# Side-chain swaps in a minibinder against a YlxR family protein

The target was a YlxR family protein from a Clostridiaceae bacterium.

Target sequence: MIKRQPLRMCVCCRERDEQRNLMRFVVSDGEVVPDPTGRAPGRGAYVCGKPECLEAVLKKRRLGQALKAGQGEAVEKAIAALQQAKE

Starting binder sequence: QSEEEEFVNFLKMMVKLARAAEKKSEKEVRELFKKEVKKFKNPRIREDAEDFLDFILRWRRRRLENQ

Predicted structure:
């Protein structure tokens, strides 16, 4: 038996959908990780399956903003650290 | 490779699969997945990738039903 899930909003296109129809990301141990089952604890950010939305996550760091309720800086620091490594 | 590198590579795989799901058959998406999943050695990441495949194929089916 599948119960109706809460509505969540895609952080990229802002369309609402049932949670099961969106890909969830969470922060775990200071890192942003995918949560495809939706079962990991904590605040999540949700992205729909449209390729432009998933690509926007990669290019624009939209997850950092959505997870900013405490954790957006971790992703920014990780990228900054890679950029500071010598060529 | 670092966990951040694996996350970025996982996002890249997600985009490739989502693009394939828009234009190709389910079989073709599964074949692309088999090639992409070999890039990850961490069993946890491979499990997450399997779950994403289920997600994107469900997304594909739903989109086709709603046309």
């Amino acid at each position: 038996m599948i119960k109706r899930q809460p509505l969540r909003m895609c952080v990229c296109c802002r369309e609402r959908d049932e949670q099961r129809n969106l890909m969830r990301f969470v922060v775990s141990d200071g890192e942003v990780v995918p949560d495809p089952t939706g079962r990991a604890p904590g605040r999540g950010a949700y992205v729909c399956g449209k390729p432009e939305c998933l690509e926007a996550v990669l290019k624009k760091r939209r997850l950092g903003q959505a997870l900013k309720a405490g954790q957006g800086e971790a992703v920014e620091k990780a990228i900054a650290a890679l950029q500071q490594a010598k060529e | 490779q670092s966990e951040e590198e694996e996350f970025v590579n996982f996002l890249k795989m997600m985009v490739k699969l989502a693009r394939a799901a828009e234009k190709k058959s389910e079989k073709e998406v599964r074949e692309l997945f088999k090639k992409e999943v070999k890039k990850f050695k961490n069993p946890r990441i491979r499990e997450d990738a399997e779950d994403f495949l289920d997600f994107i194929l469900r997304w594909r089916r739903r989109r086709l039903e709603n046309q």

All structures and effects described here were computed, and none was measured by experiment.

1. For the M14E/F55H/R58F variant, the predicted strength of binding shrank sharply. The binder's M14 had rested on target F25, its F55 on target N21, L22, M23 and G49, and its R58 had hydrogen-bonded to the backbone of target R20. No reliable pose emerged, perhaps because two hydrophobic contact residues had become polar.

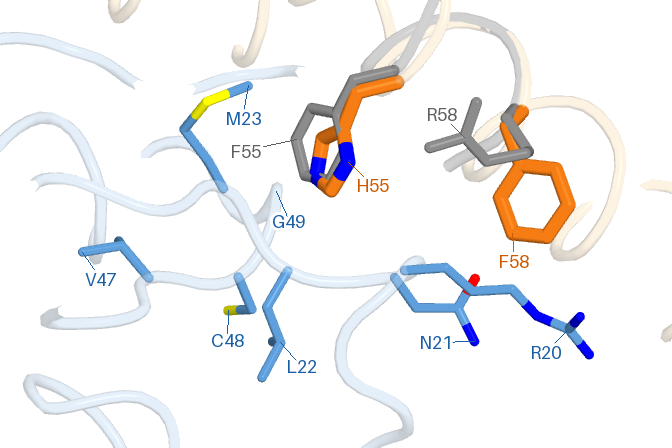
F55H and R58F overlaid on the parent pose near target R20 to M23, with old side chains gray, new ones orange and target residues blue. These views use one predicted model apiece and draw its polar contacts as dashes; some don't hold up in repeat predictions, and the text doesn't count them.

2. Predicted affinity for the M14Y/E22V/F55H variant went down steeply. Besides altering binder positions 14 and 55, it replaced a glutamate that had leaned on target P51. The complex could not be modelled with confidence, so the recurring F55H was only a suspect.

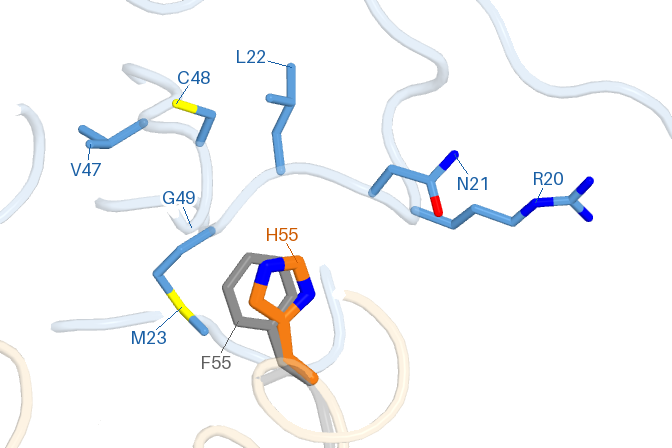
F55H overlaid on the parent pose beside target N21, L22, M23 and G49.

3. Under the F10W/A18G/F55Y variant, interaction with the target was predicted to be strongly disfavoured. Binder F10 and A18 had touched target P34 and P51, respectively. Glycine may have loosened the binder's first helix, but there was no trustworthy pose to check.

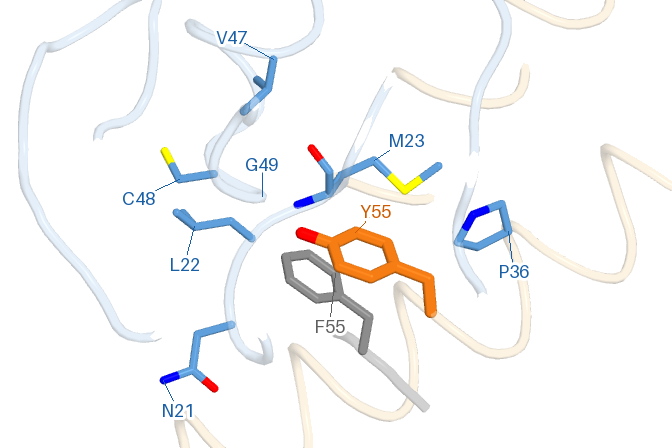
F55Y with target N21, L22, M23 and G49.

4. For the F7I/E22D/D48V/F55Y variant, modelled binding weakened. Binder Y55 made backbone hydrogen bonds with target N21, M23 and G49, and D22 still met target P51. However, the smaller I7 gave up target F25, V32 and P34, and V48 also left that proline. The lost packing may have outweighed the new bonds.

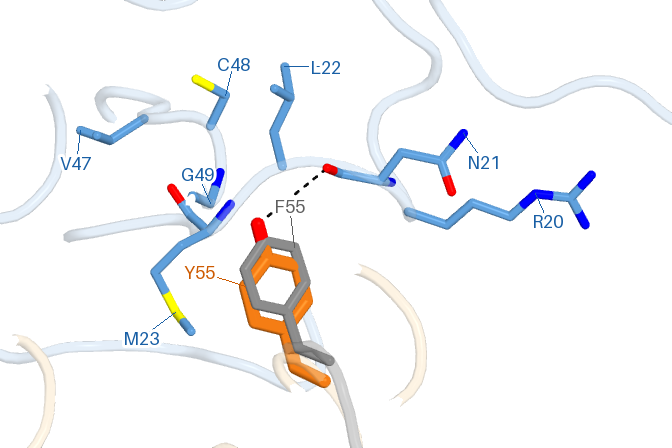
F55Y among target R20 to M23 and V47 to G49.

5. Predicted affinity for the F7L/F55H/W59Q variant went down. Binder L7 lay against target P34 and A74. Binder H55 and Q59 hydrogen-bonded to the target backbone at R20 and N21, but the aromatic packing over target N21 to M23 and C48 to K50 was gone. That surface probably needed at least one large ring.

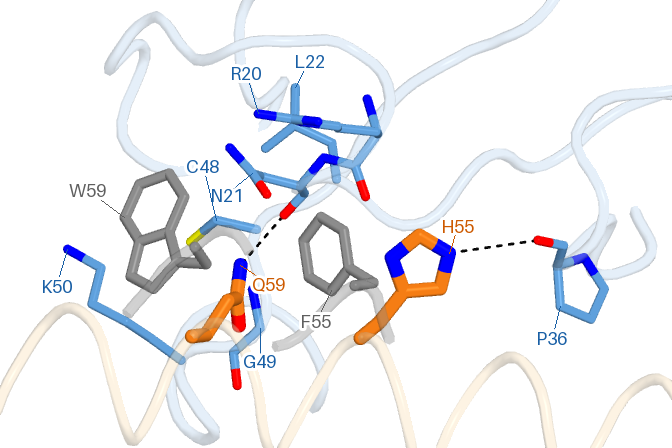
F55H and W59Q near target R20, N21 and C48 to K50.

6. Under the W59S variant, the interaction was computed to be disfavoured. The tryptophan had covered target C48, G49 and K50 and hydrogen-bonded to the glycine's backbone, whereas serine only grazed that glycine. As a lone swap, this tied the loss to binder position 59.

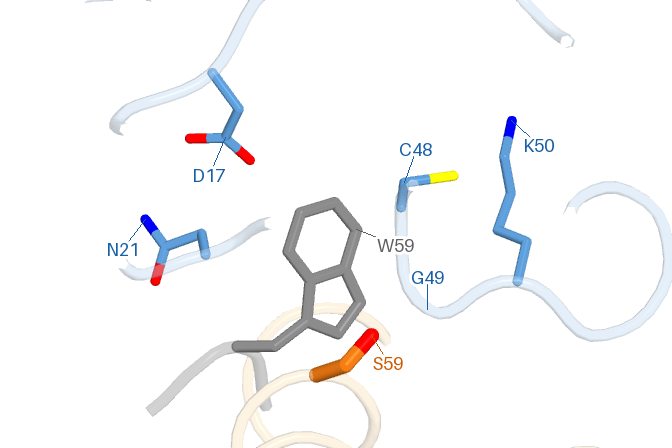
W59S beside target C48, G49 and K50.

7. For the V8T/K27R/F55W/W59Q variant, the predicted strength of binding grew, and it became the parent sequence. Binder W55 kept the phenylalanine's packing and added a hydrogen bond to the backbone of target R20, as suits a broad ring carrying an NH donor. Binder Q59 hydrogen-bonded to target N21. Where valine had only brushed target L58, the T8 hydroxyl reached target R61 and Q65, while binder R27 made no lasting contact. W55 and T8 seemed the likeliest contributors, though neither was tested alone.

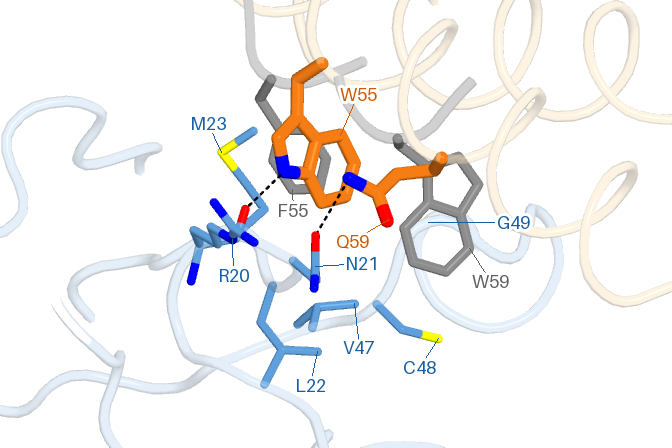
F55W and W59Q with target R20 to M23 and G49.

8. Predicted affinity for the E22Q variant stayed about the same, and the swap was not kept. Glutamine removed a negative charge near target E52 and still touched target P51, while binder R62 lost a hydrogen bond to target N21. The repulsion had apparently cost little.

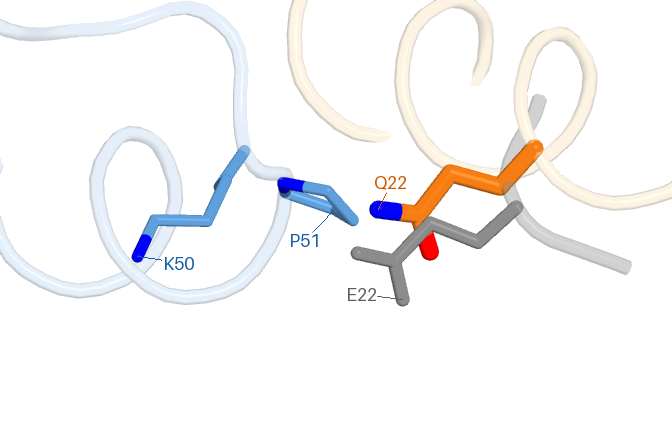
E22Q next to target K50 and P51.

9. Under the D48E/I56D/Q59R variant, the modelled interaction was strongly disfavoured, and the binder shifted. Its E48 scarcely reached target P36, D56 lost the isoleucine's contact with target G49, and R59 made no hydrogen bond to target N21. Binder E4 and T8 also lost their bonds to target R61. A carboxylate at a hydrophobic packing position was one plausible cause.

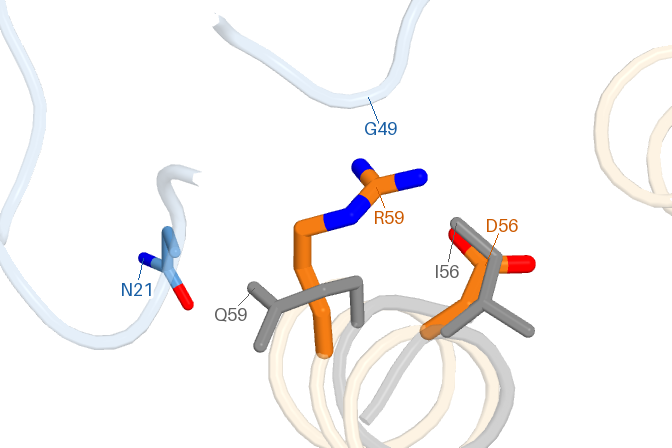
Q59R and I56D near target N21 and G49, with the parent binder overlaid on the new pose.

10. For the L11V/V15T/R19H/F52L variant, computed binding strength fell sharply, leaving no dependable pose. Binder L11 and V15 had covered target F25, L54, V57 and L58 between them, F52 had met target M23, and R19 had formed a salt bridge with target E55. Smaller or more polar side chains probably served this hydrophobic centre poorly, and histidine would struggle to keep the bridge.

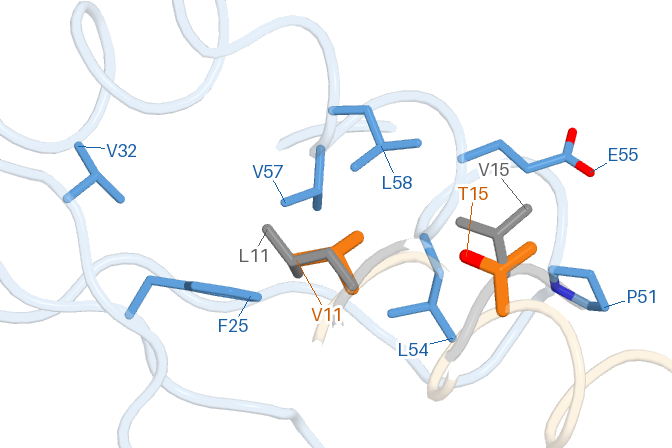
L11V and V15T with target F25, L54, V57 and L58.

11. Predicted affinity for the F10W/L11M/R62H variant dropped. Binder W10 simply kept the contact with target P34. Binder M11 held target V57 and L58 but lost F25 and R61, and the shorter, largely neutral H62 gave up the salt bridge to target D17. Either loss could have been responsible.

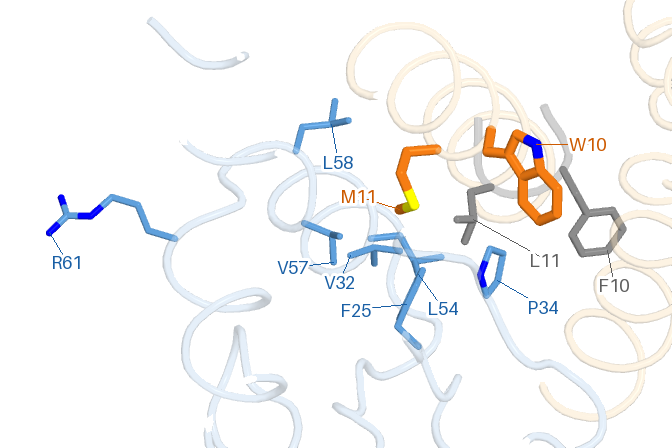
L11M and F10W among target F25, P34, V57, L58 and R61.

12. Under the F7L/I45A/D51E variant, interaction was predicted to be favoured, and all three swaps entered the parent sequence. One methylene longer than aspartate, binder E51 reached target P36 and T37, where the parent had no stable contact. Binder L7 kept target V33 and added A74, while binder position 45 stayed off the interface. The new packing may have outweighed losses elsewhere, including binder L11's contact with target F25.

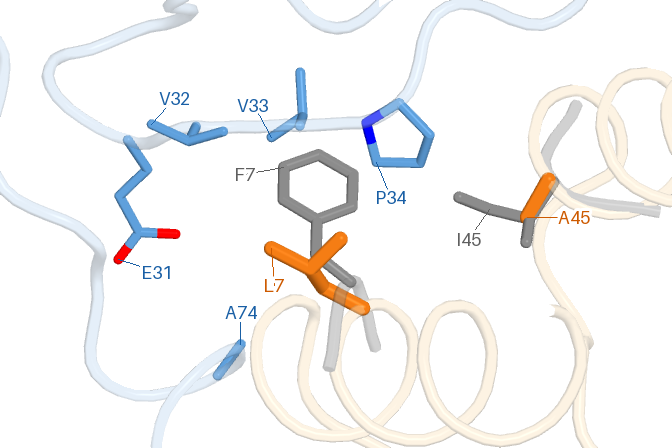
F7L and I45A with target V33, P34 and A74, the parent binder overlaid on the new pose.

13. For the R44K variant, modelled binding strengthened, and K44 joined the parent sequence. Neither side chain touched the target consistently, so direct contacts did not explain the gain. Binder L7 and L11 picked up target R61, and binder K12 met target L58, suggesting an indirect adjustment.

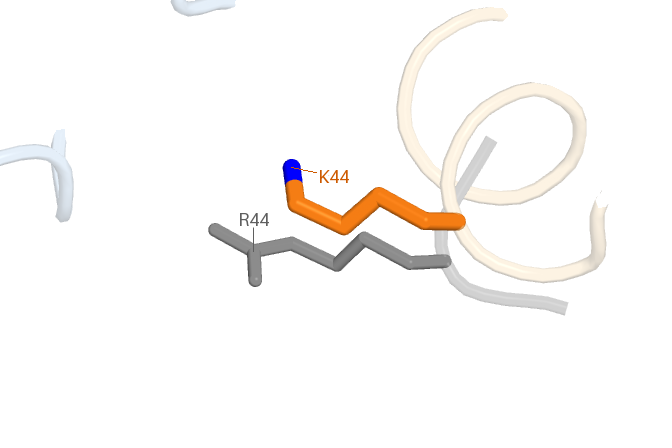
R44K, with no target residue near enough to draw.

14. Predicted affinity for the T8Y/D48F/R62Y variant went down a long way. Binder Y8 traded hydrogen bonds with target R61 and Q65 for contact with target L58. Binder Y62 lost both target N21 and the salt bridge to target D17, while F48 merely stayed on target P36. Aromatic bulk apparently could not replace those polar pairings.

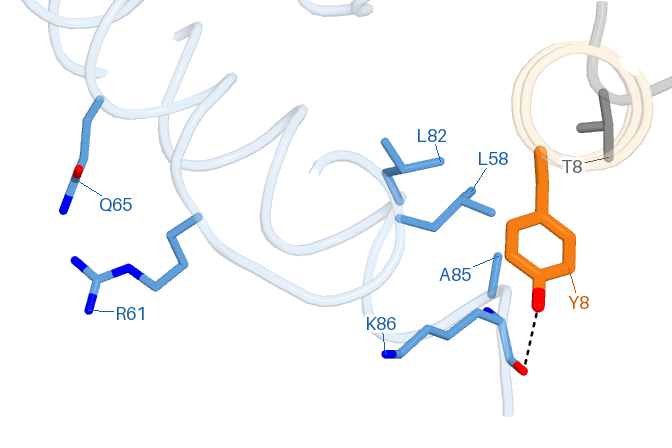
T8Y beside target L58, R61 and Q65.

15. Under the R19K/E22I/Q59K variant, the computed interaction was disfavoured. Binder K19 preserved the salt bridge to target E55, I22 stayed on target P51, and K59 bonded to the backbone of target N21. The cost may have lain elsewhere, since binder F52 and I56 came away from target L54 and G49, and binder R62 lost its bridge to target D17.

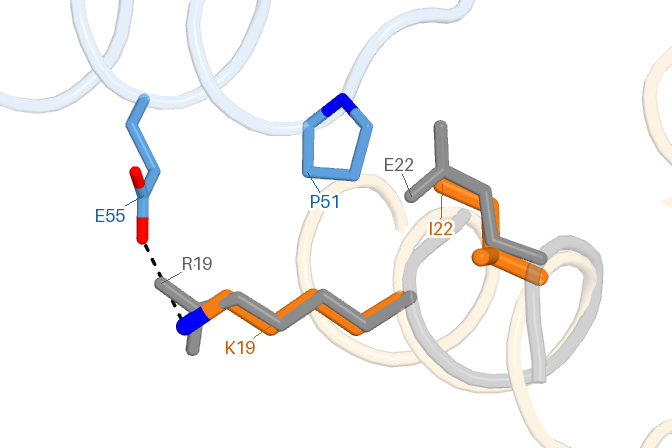
R19K and E22I with target P51 and E55.

16. For the E4K/M14D/Q59H/R62S variant, the predicted strength of binding shrank greatly, and no credible pose was found. In the parent, binder M14 lay against target M23, F25 and P34, a poor setting for aspartate, which echoed the earlier M14E variant. The swaps also removed the salt-bridge partners of target K68 and D17, so blame could not be assigned.

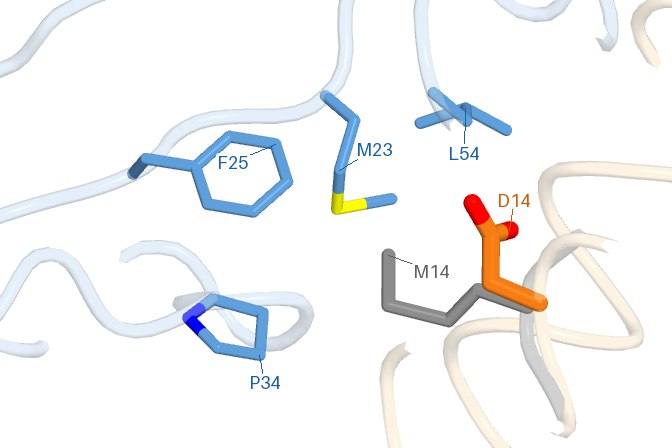
M14D overlaid on the parent pose among target M23, F25, P34 and L54.

17. Predicted affinity for the L11A/A18L/E47K/I56L variant went down. Binder L11 had contacted target F25, P34, L58 and R61, whereas alanine only skimmed L58. Binder L18 met target L54 and E55 instead of P51, L56 lost target G49, and binder K47 remained peripheral. An underfilled hydrophobic patch was a reasonable explanation.

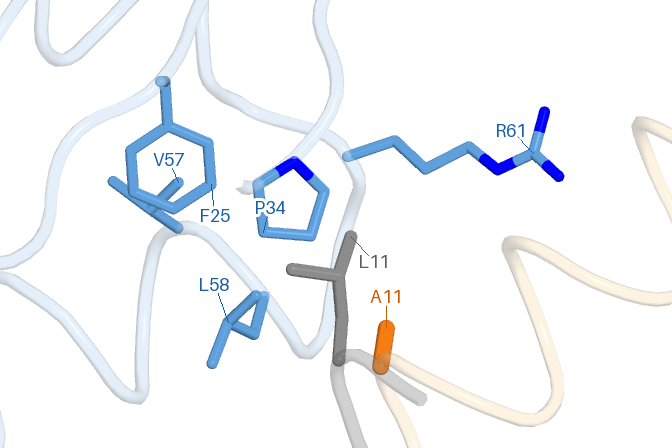
L11A with target F25, P34, L58 and R61.

The best design was variant 13, carrying F7L, V8T, K27R, R44K, I45A, D51E, F55W and W59Q. It was predicted to bind far better than the starting binder, with a confidently modelled interface.

Final binder sequence: QSEEEELTNFLKMMVKLARAAEKKSEREVRELFKKEVKKFKNPKAREDAEEFLDWILRQRRRRLENQ

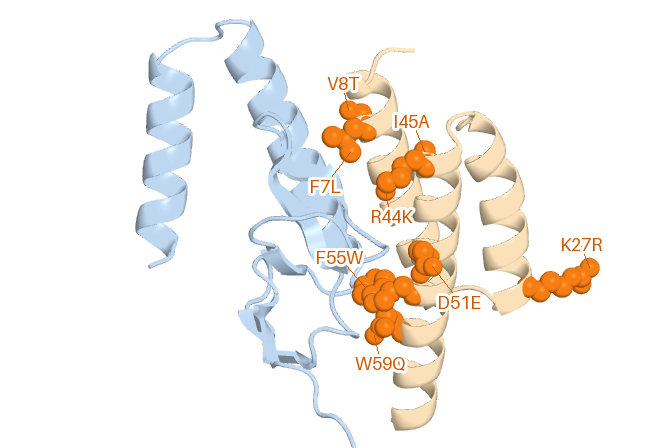
The whole final complex, with the target pale blue, the binder pale orange and side chains changed from the start as orange spheres.

The predictions favoured a hydrophobic face on the binder's first helix, with L7, F10, L11, M14 and V15 covering the target around F25, P34, L54 and L58. Polar partners lined its edge: binder T8 for target R61 and Q65, binder E4 for target K68, and binder R19 for target E55.

On the binder's third helix, they favoured a large aromatic, W55, over target N21 to M23, supported by hydrophobic F52 and I56. Binder E51 supplied the reach for target P36 and T37, Q59 an amide for target N21, and binder R62 a long positive side chain for target D17.

Predicted binding suffered in variants with acids at binder positions 14 or 56, small residues at 11, histidine or tyrosine at 55, serine at 59, or no arginine at 62. Of these, only the serine was tested alone, so the others remained inferences from combined swaps.